# Reading a minibinder's interface with an Rpb5-type protein

The target is an RNA polymerase subunit H/Rpb5 C-terminal domain-containing protein from a viral metagenome.

Target sequence: MASYENLSISVEYNSKEIYQITIENILKMLKRRNLIDSVEDEYKKLEKDIGNKLIYSLILNNNTTCGIYFLNIKISTIVVNSPLDDYLSNNTEVNKIIIAKEVTKKVIKQITTEYKNTEFFFEYEMLEDLPNKVYIPEHKILNNAEKEELLSKFTESELSRIIVTDIMSRYYGAKIGDIFRICRPSFTSGKNIFYRKVVNGSLDILF

Starting binder, 66 residues: QSIEEMQQQNPAEMSEEEVRQLLAQARQMAREIREAQKGGPDDDDVYFPKEFVALIQIIHILRLYL

The predicted pose of the binder on its target:
Amino acid sequence: MASYENLSISVEYNSKEIYQITIENILKMLKRRNLIDSVEDEYKKLEKDIGNKLIYSLILNNNTTCGIYFLNIKISTIVVNSPLDDYLSNNTEVNKIIIAKEVTKKVIKQITTEYKNTEFFFEYEMLEDLPNKVYIPEHKILNNAEKEELLSKFTESELSRIIVTDIMSRYYGAKIGDIFRICRPSFTSGKNIFYRKVVNGSLDILF
Amino acid sequence: QSIEEMQQQNPAEMSEEEVRQLLAQARQMAREIREAQKGGPDDDDVYFPKEFVALIQIIHILRLYL
């Protein structure tokens, strides 16, 4: 009890703790996306390198590579031939996740629009296991069979919407046209199930 | 109400009206930060403060309960 109060207010992590927490939470995310089988097993493979590197890699279930790049510097643009530009441009087939500390809106636009197979999160977004927070409802992207079943009963226009840049959309790697099933707890008796269609929205990735 | 206090509130235990009031407050705080940014809301060269990012996350969570 007392320990999580300390975590919520002013916990100062050393740099190794930040990498440990962030990498573990990214692995939990990849497991929830069904891209790895075991958080613990993948963590053990990376463990001796944690804190000693800015770039980590692992093999996903489909035999593609996932790269995790810690961008620990403050940048306002991605400069041609910079280390970040070289990494992003030379690894087009790698599923890249950039963990950004302090970047401008321009950099976010560059990462998400100019480089293939690249997604980003702020460091803050990965310091907690976001779906495991007690007040965040369970989210699941429907597979094709589940989507067909739902659409046999409802049209897509009848569904609530979620923008593709929403934190939960980004967390699950959702694409426009995907449908989330969301299970929200009820105070009185159980849970509320509802569905949201992933749609294009604001150009501001944070809204 | 501080951002830290907002982060610790459980919207599942709140009425819809309480969620709407907190959402409005979070939106107003985010708007004030954005309006204070040099170059205005369309300036791509402005960094996102930690407080603004935190408020956006609060807004997204609260929307899940409306």

In the starting model, the binder's loop around Tyr47 lies against the target's Lys74 to Ser76 and Glu102 to Lys106. Its third helix runs past the target's Phe122, Tyr124, Asp166 and Ile167 and ends near Pro137 and Arg184. A loop near the binder's N-terminus also reaches the target, at Tyr135 and Pro185.

All structures and outcomes here come from computer prediction, and none is measured. Each trial changes the best design so far, called the reference, and is compared with it.

## The central loop and the flanking helices

Trial 1 makes the change V46D, and the variant's predicted binding is impaired. The binder's Val46 sits in the central loop and only grazes the target's Thr104 and Lys105. With aspartate there, no reliable pose emerges. Losing so little contact hardly explains this, but the change replaces a hydrophobic side chain and lengthens a run of aspartates, which may unsettle the loop.

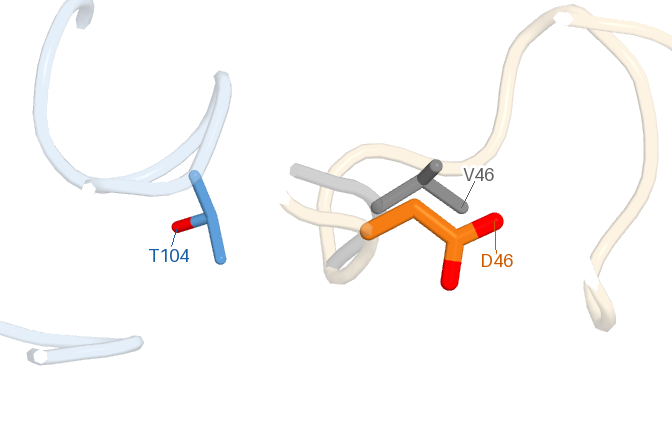
V46D beside the target's Thr104, with the old side chain gray, the new one orange and the target blue. The close-ups each come from a single predicted structure, whose polar contacts are dashed; the text counts only contacts that most of the models share.

Trial 2 introduces Q7P, a predicted setback for binding. Gln7, in the binder's first helix, hydrogen-bonds through its backbone to the target's Tyr135, while the variant cannot be placed with confidence. Proline restricts the backbone and lacks an amide hydrogen, so a disturbed helix is a plausible cause.

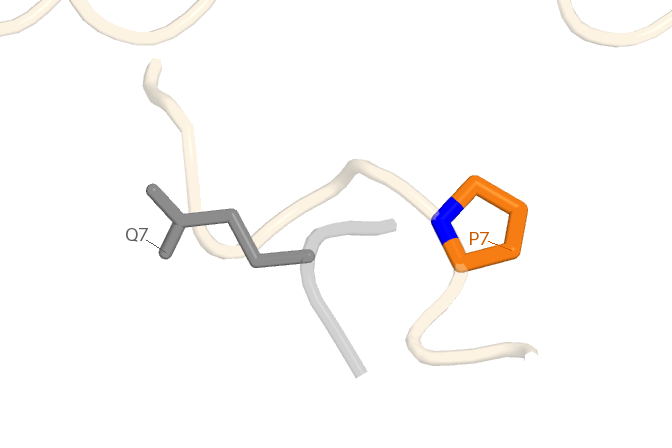
Q7P laid onto the earlier design's pose, with no target residue close enough to draw.

Trial 3 tests Y47L, and the prediction reads as a probable loss in affinity. The binder's Tyr47 covers a target patch formed by Lys74, Ile75, Ser76, Glu102, Val103 and Thr104, and hydrogen-bonds to the Ser76 backbone. Leucine leaves the pose uncertain. It is hydrophobic too, but probably cannot cover this surface as a broad, flat ring does.

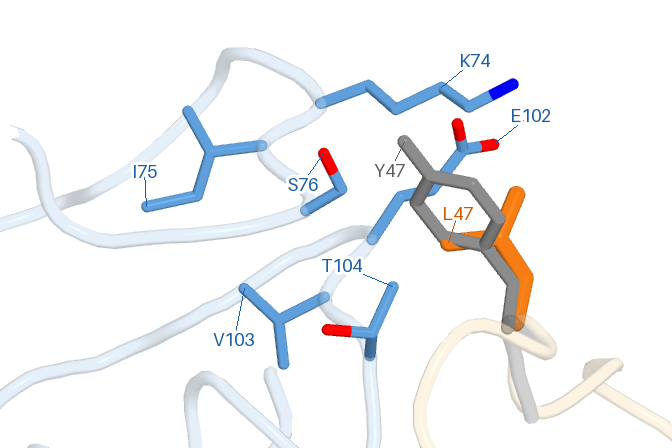
Y47L with the target's Lys74 to Ser76 and Glu102 to Thr104.

In trial 4, I59P is predicted to reduce affinity relative to the reference. The binder's Ile59 has no consistent contact with the target, yet the variant has no dependable pose. The likely reason is that proline kinks helix 3, which presents several contacting side chains.

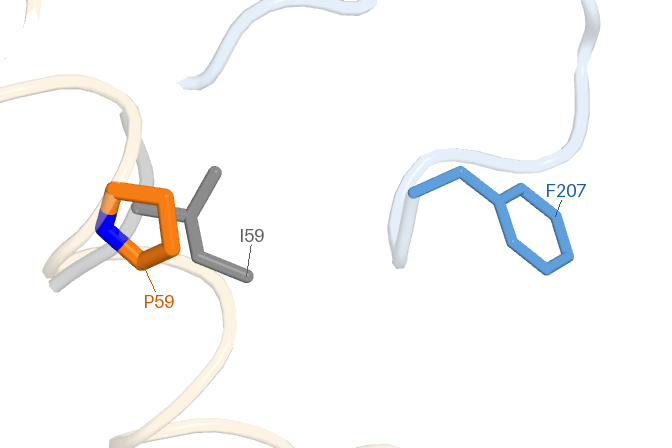
I59P near the target's Phe207.

## Helix 3 and the loops

Trial 5 puts Y47F and H60Q into the binder together, and predicted affinity holds. Phe47 covers the same target patch as tyrosine, without the hydrogen bond to Ser76. In helix 3, His60 lies against the target's Asp166 and Ile167 and bonds to the Ile167 backbone, whereas Gln60 keeps only the packing on Ile167. The bond from the binder's Gln7 to Tyr135 also disappears.

Beside trial 3, this suggests that the ring at position 47 matters more than its hydroxyl, although paired changes can mask each other. Neither is kept.

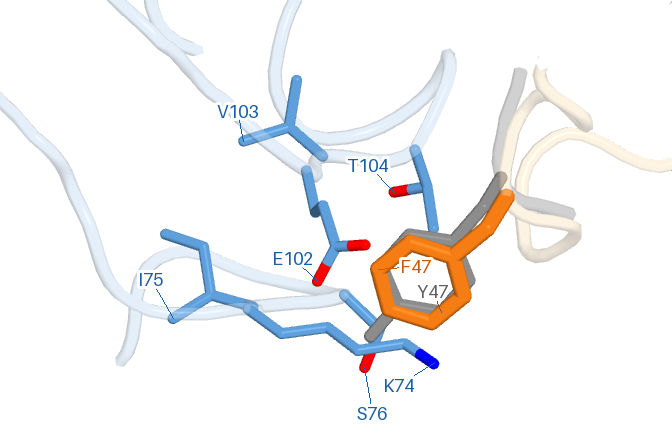
Y47F with the target's Lys74 to Ser76 and Glu102 to Thr104.

Trial 6 pairs E13K with L64M, and the modelled hold on the target is neither firmer nor looser. The binder's Glu13 is a loop residue with no regular partner, and lysine merely brushes the target's Phe187. Near the end of helix 3, Leu64 rests on the target's Pro137 and His139, with a backbone hydrogen bond to Arg184. The more flexible Met64 also reaches Ile136 and Met168 but loses that bond. The extra packing brings no net gain, and the reference stays.

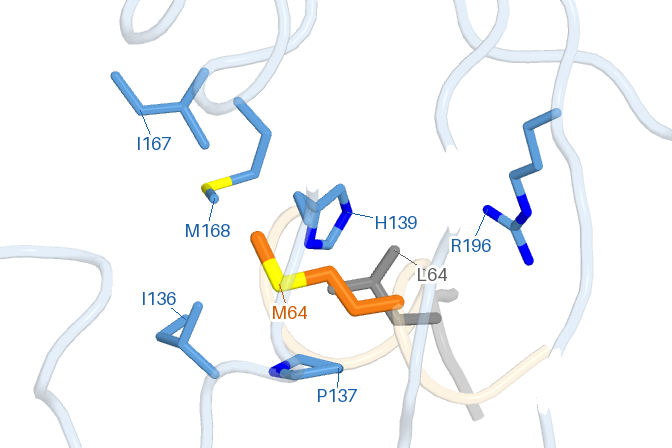
L64M among the target's Ile136, Pro137, His139, Ile167, Met168 and Arg196.

Trial 7 combines H60D and L64V, and computed binding is impaired. The contacts of the binder's His60 and Leu64 give way to an uncertain pose. Asp60 could be repelled by the target's Asp166, while valine is shorter than leucine and less suited to a helix. Either or both may be responsible.

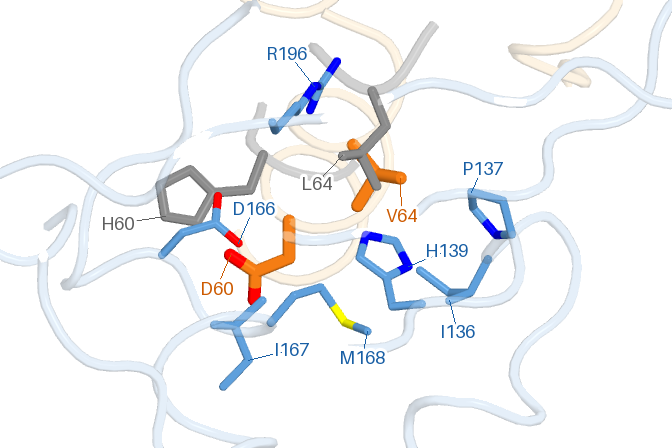
H60D and L64V near the target's Ile136, Pro137, His139, Asp166, Ile167, Met168 and Arg196.

Trial 8 brings in Y65D, which is expected to set binding back. Tyr65, at the end of the binder's helix 3, lies against the target's Pro137 and Arg184 and hydrogen-bonds to the Tyr135 backbone. The aspartate variant finds no convincing placement. An acid might seem a good partner for Arg184, but it probably cannot replace the ring's reach and packing surface.

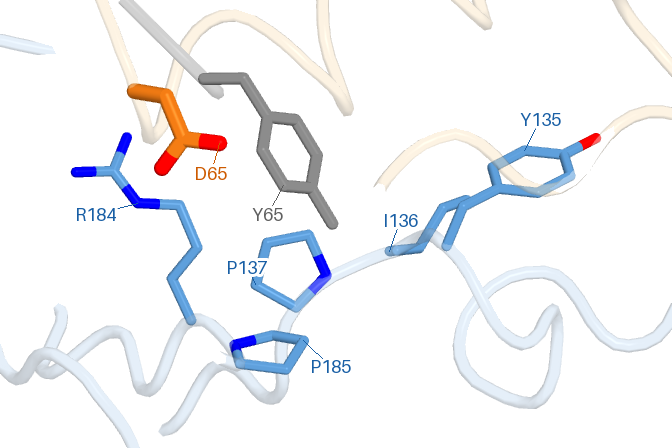
Y65D laid onto the earlier design's pose, with the target's Tyr135 to Pro137, Arg184 and Pro185.

For trial 9, E13Q, the prediction points to no real difference. Like lysine before it, glutamine at binder position 13 just skims the target's Phe187. Charge seems to matter little at this peripheral spot, and the starting design remains the reference.

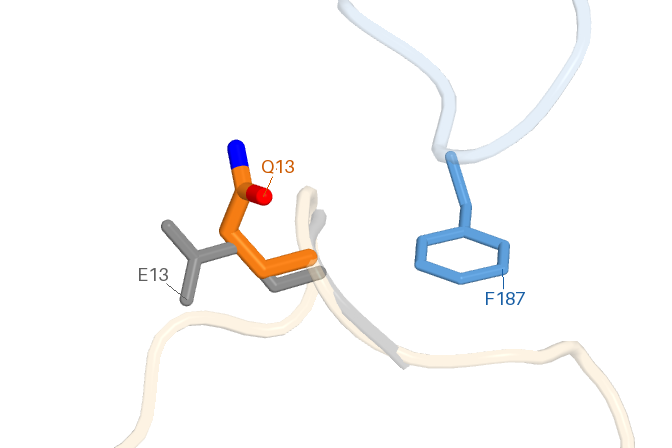
E13Q beside the target's Phe187.

## The loop facing Val103 and Thr104

In trial 10, D45F is predicted to enhance affinity greatly. The binder's Asp45 makes only glancing contact with the target's Thr104 and Lys106. Phe45 instead covers Lys74 to Ser76 and Glu102 to Thr104, the patch that Tyr47 occupies in the starting model. A ring can lie on the nonpolar parts of these residues, including the carbon chains of lysine and glutamate.

The pose shifts as well. The binder's Asp42 gains a salt bridge to the target's Lys74, and its Ala12 gains a backbone hydrogen bond with Phe187. Backbone bonds from the binder's Gln7 and Asp44 are lost. The gain therefore probably reflects both the ring and the new seating. D45F is carried forward.

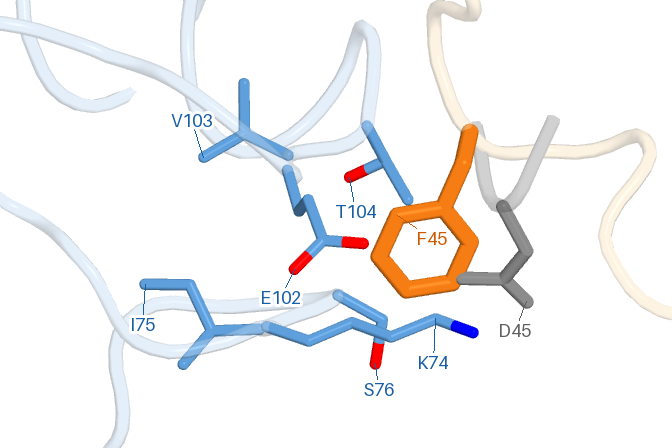
D45F with the target's Lys74 to Ser76 and Glu102 to Thr104, the old binder laid onto the new pose.

Trial 11 puts V46I into the new reference, and predicted affinity rises. In the shifted pose, the binder's Val46 forms a backbone-to-backbone hydrogen bond with the target's Val103 and touches Thr104, Lys105 and Phe207. Isoleucine keeps these and also reaches Phe122. It seems to fill more hydrophobic space while retaining valine's branch next to the backbone, a shape that favors an extended chain. V46I joins the reference.

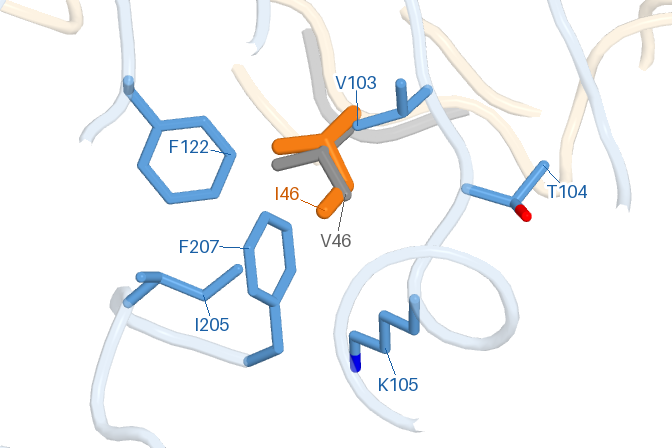
V46I with the target's Val103 to Lys105, Phe122, Ile205 and Phe207.

## Helix 3 and the loop before it

Trial 12 combines H60R and L64Y, and the modelled hold on the target is firmer. In the reference, the binder's His60 rests on the target's Ile167 and Met168. The longer Arg60 forms a salt bridge with Glu125, hydrogen-bonds to Tyr124 and lies against Ile167 and Phe207, though it also approaches the like-charged Arg170.

The binder's Tyr64 keeps leucine's contacts with the target's Pro137, His139 and Arg184. It adds packing on Met168 and Asp166, plus a hydrogen bond to Asp166. Both new side chains find polar partners, so this trial cannot divide the credit. Both are carried forward.

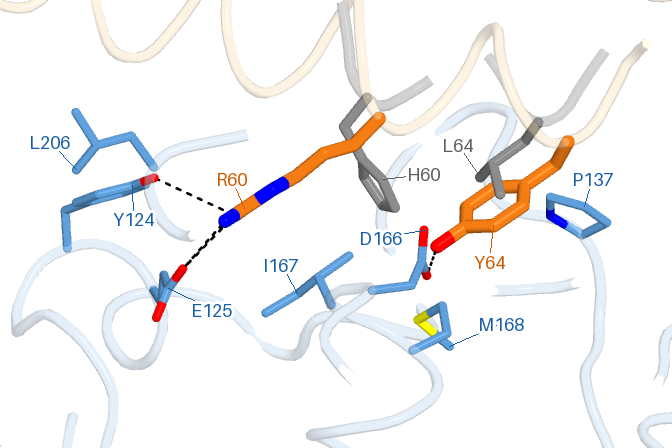
H60R and L64Y with the target's Tyr124, Glu125, Pro137, Asp166, Ile167, Met168 and Leu206.

Trial 13 makes the change F45R, and predicted binding is severely impaired. The binder's Arg45 hydrogen-bonds to the target's Ile75 backbone and touches Thr104, but gives up the rest of the ring's packing. New bonds from the binder's Asp44 to the Lys105 and Lys106 backbone do not compensate. Since aspartate also fares far worse than phenylalanine here, the patch appears to want a broad nonpolar face. Phe45 stays.

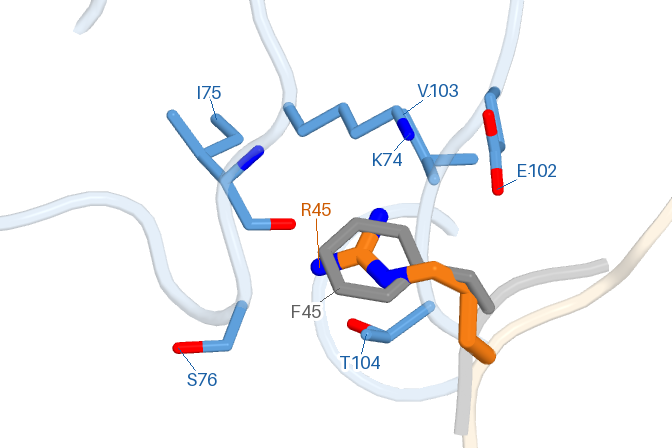
F45R with the target's Lys74 to Ser76 and Glu102 to Thr104.

Trial 14 introduces I46L, a computed setback for binding. The binder's Leu46 retains isoleucine's backbone bond with the target's Val103 and its packing on Lys105, Phe122 and Leu206, and even adds Thr104. These local contacts do not explain the loss. Elsewhere, the binder's Arg63 loses its salt bridge to the target's Asp166, and Arg60 leaves Phe207. Moving the branch away from the backbone may subtly alter how the binder sits. Ile46 stays.

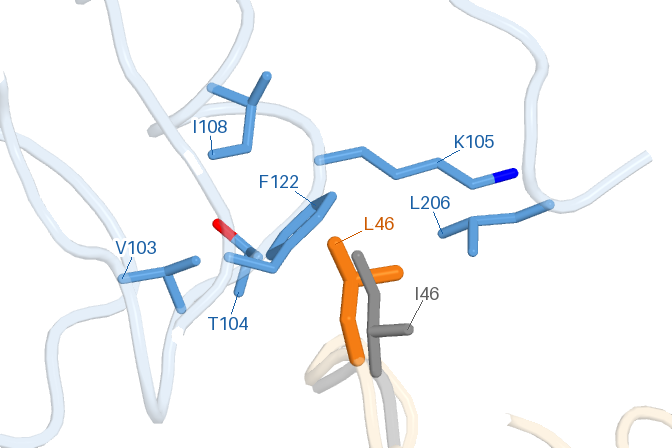
I46L with the target's Val103 to Lys105, Ile108, Phe122 and Leu206.

Trial 15 tests Y64F, and the prediction reads as a large loss in affinity. The binder's Phe64 still meets the target's Pro137, His139 and Met168 and keeps the backbone bond to Arg184. Without the hydroxyl, however, it loses Asp166 and instead contacts Ile182 and Arg196. The hydrogen bond probably anchors the ring in this design, even though earlier designs manage with leucine or methionine. Tyr64 stays.

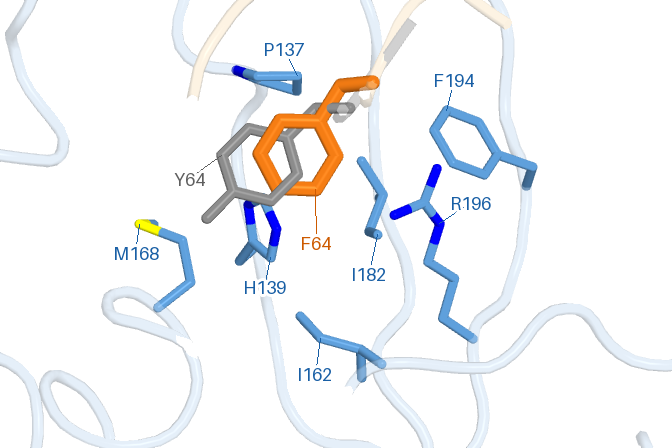
Y64F with the target's Pro137, His139, Ile162, Met168, Ile182, Phe194 and Arg196.

## What the target wants

The best design comes from trial 12 and carries D45F, V46I, H60R and L64Y. Its interface is confidently modelled, and its predicted binding is far better than at the start.

Final binder: QSIEEMQQQNPAEMSEEEVRQLLAQARQMAREIREAQKGGPDDDFIYFPKEFVALIQIIRILRYYL

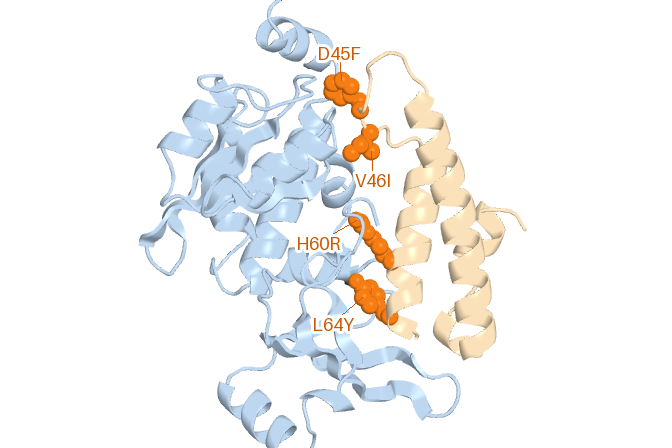
The final complex, with the target pale blue, the binder pale orange and the side chains that differ from the start as orange spheres.

In the binder's central loop, the predictions favor an aromatic ring on the target's patch of Lys74 to Ser76 and Glu102 to Thr104. Position 47 supplies it at first, and Phe45 takes over in the final pose. Beside it they favor isoleucine at 46, bonded through its backbone to the target's Val103 and reaching Phe122. The binder's Phe48, Phe52, Val53, Ile56 and Ile59 extend the hydrophobic contact across the target's Phe122, Tyr124, Leu206 and Phe207.

Toward the end of helix 3, the predictions favor long side chains that both pack and make polar bonds. The binder's Tyr64 bonds to the target's Asp166, and Tyr65 to the Tyr135 backbone. Arg60 pairs with the target's Glu125, though its separate benefit is untested.

They disfavor proline within the binder's helices, charged residues at 45, aspartate at 46 or 65, and Asp60 combined with Val64. Even conservative changes can cost predicted affinity, as with leucine at 46, leucine at 47 in the starting pose, or the loss of Tyr64's hydroxyl.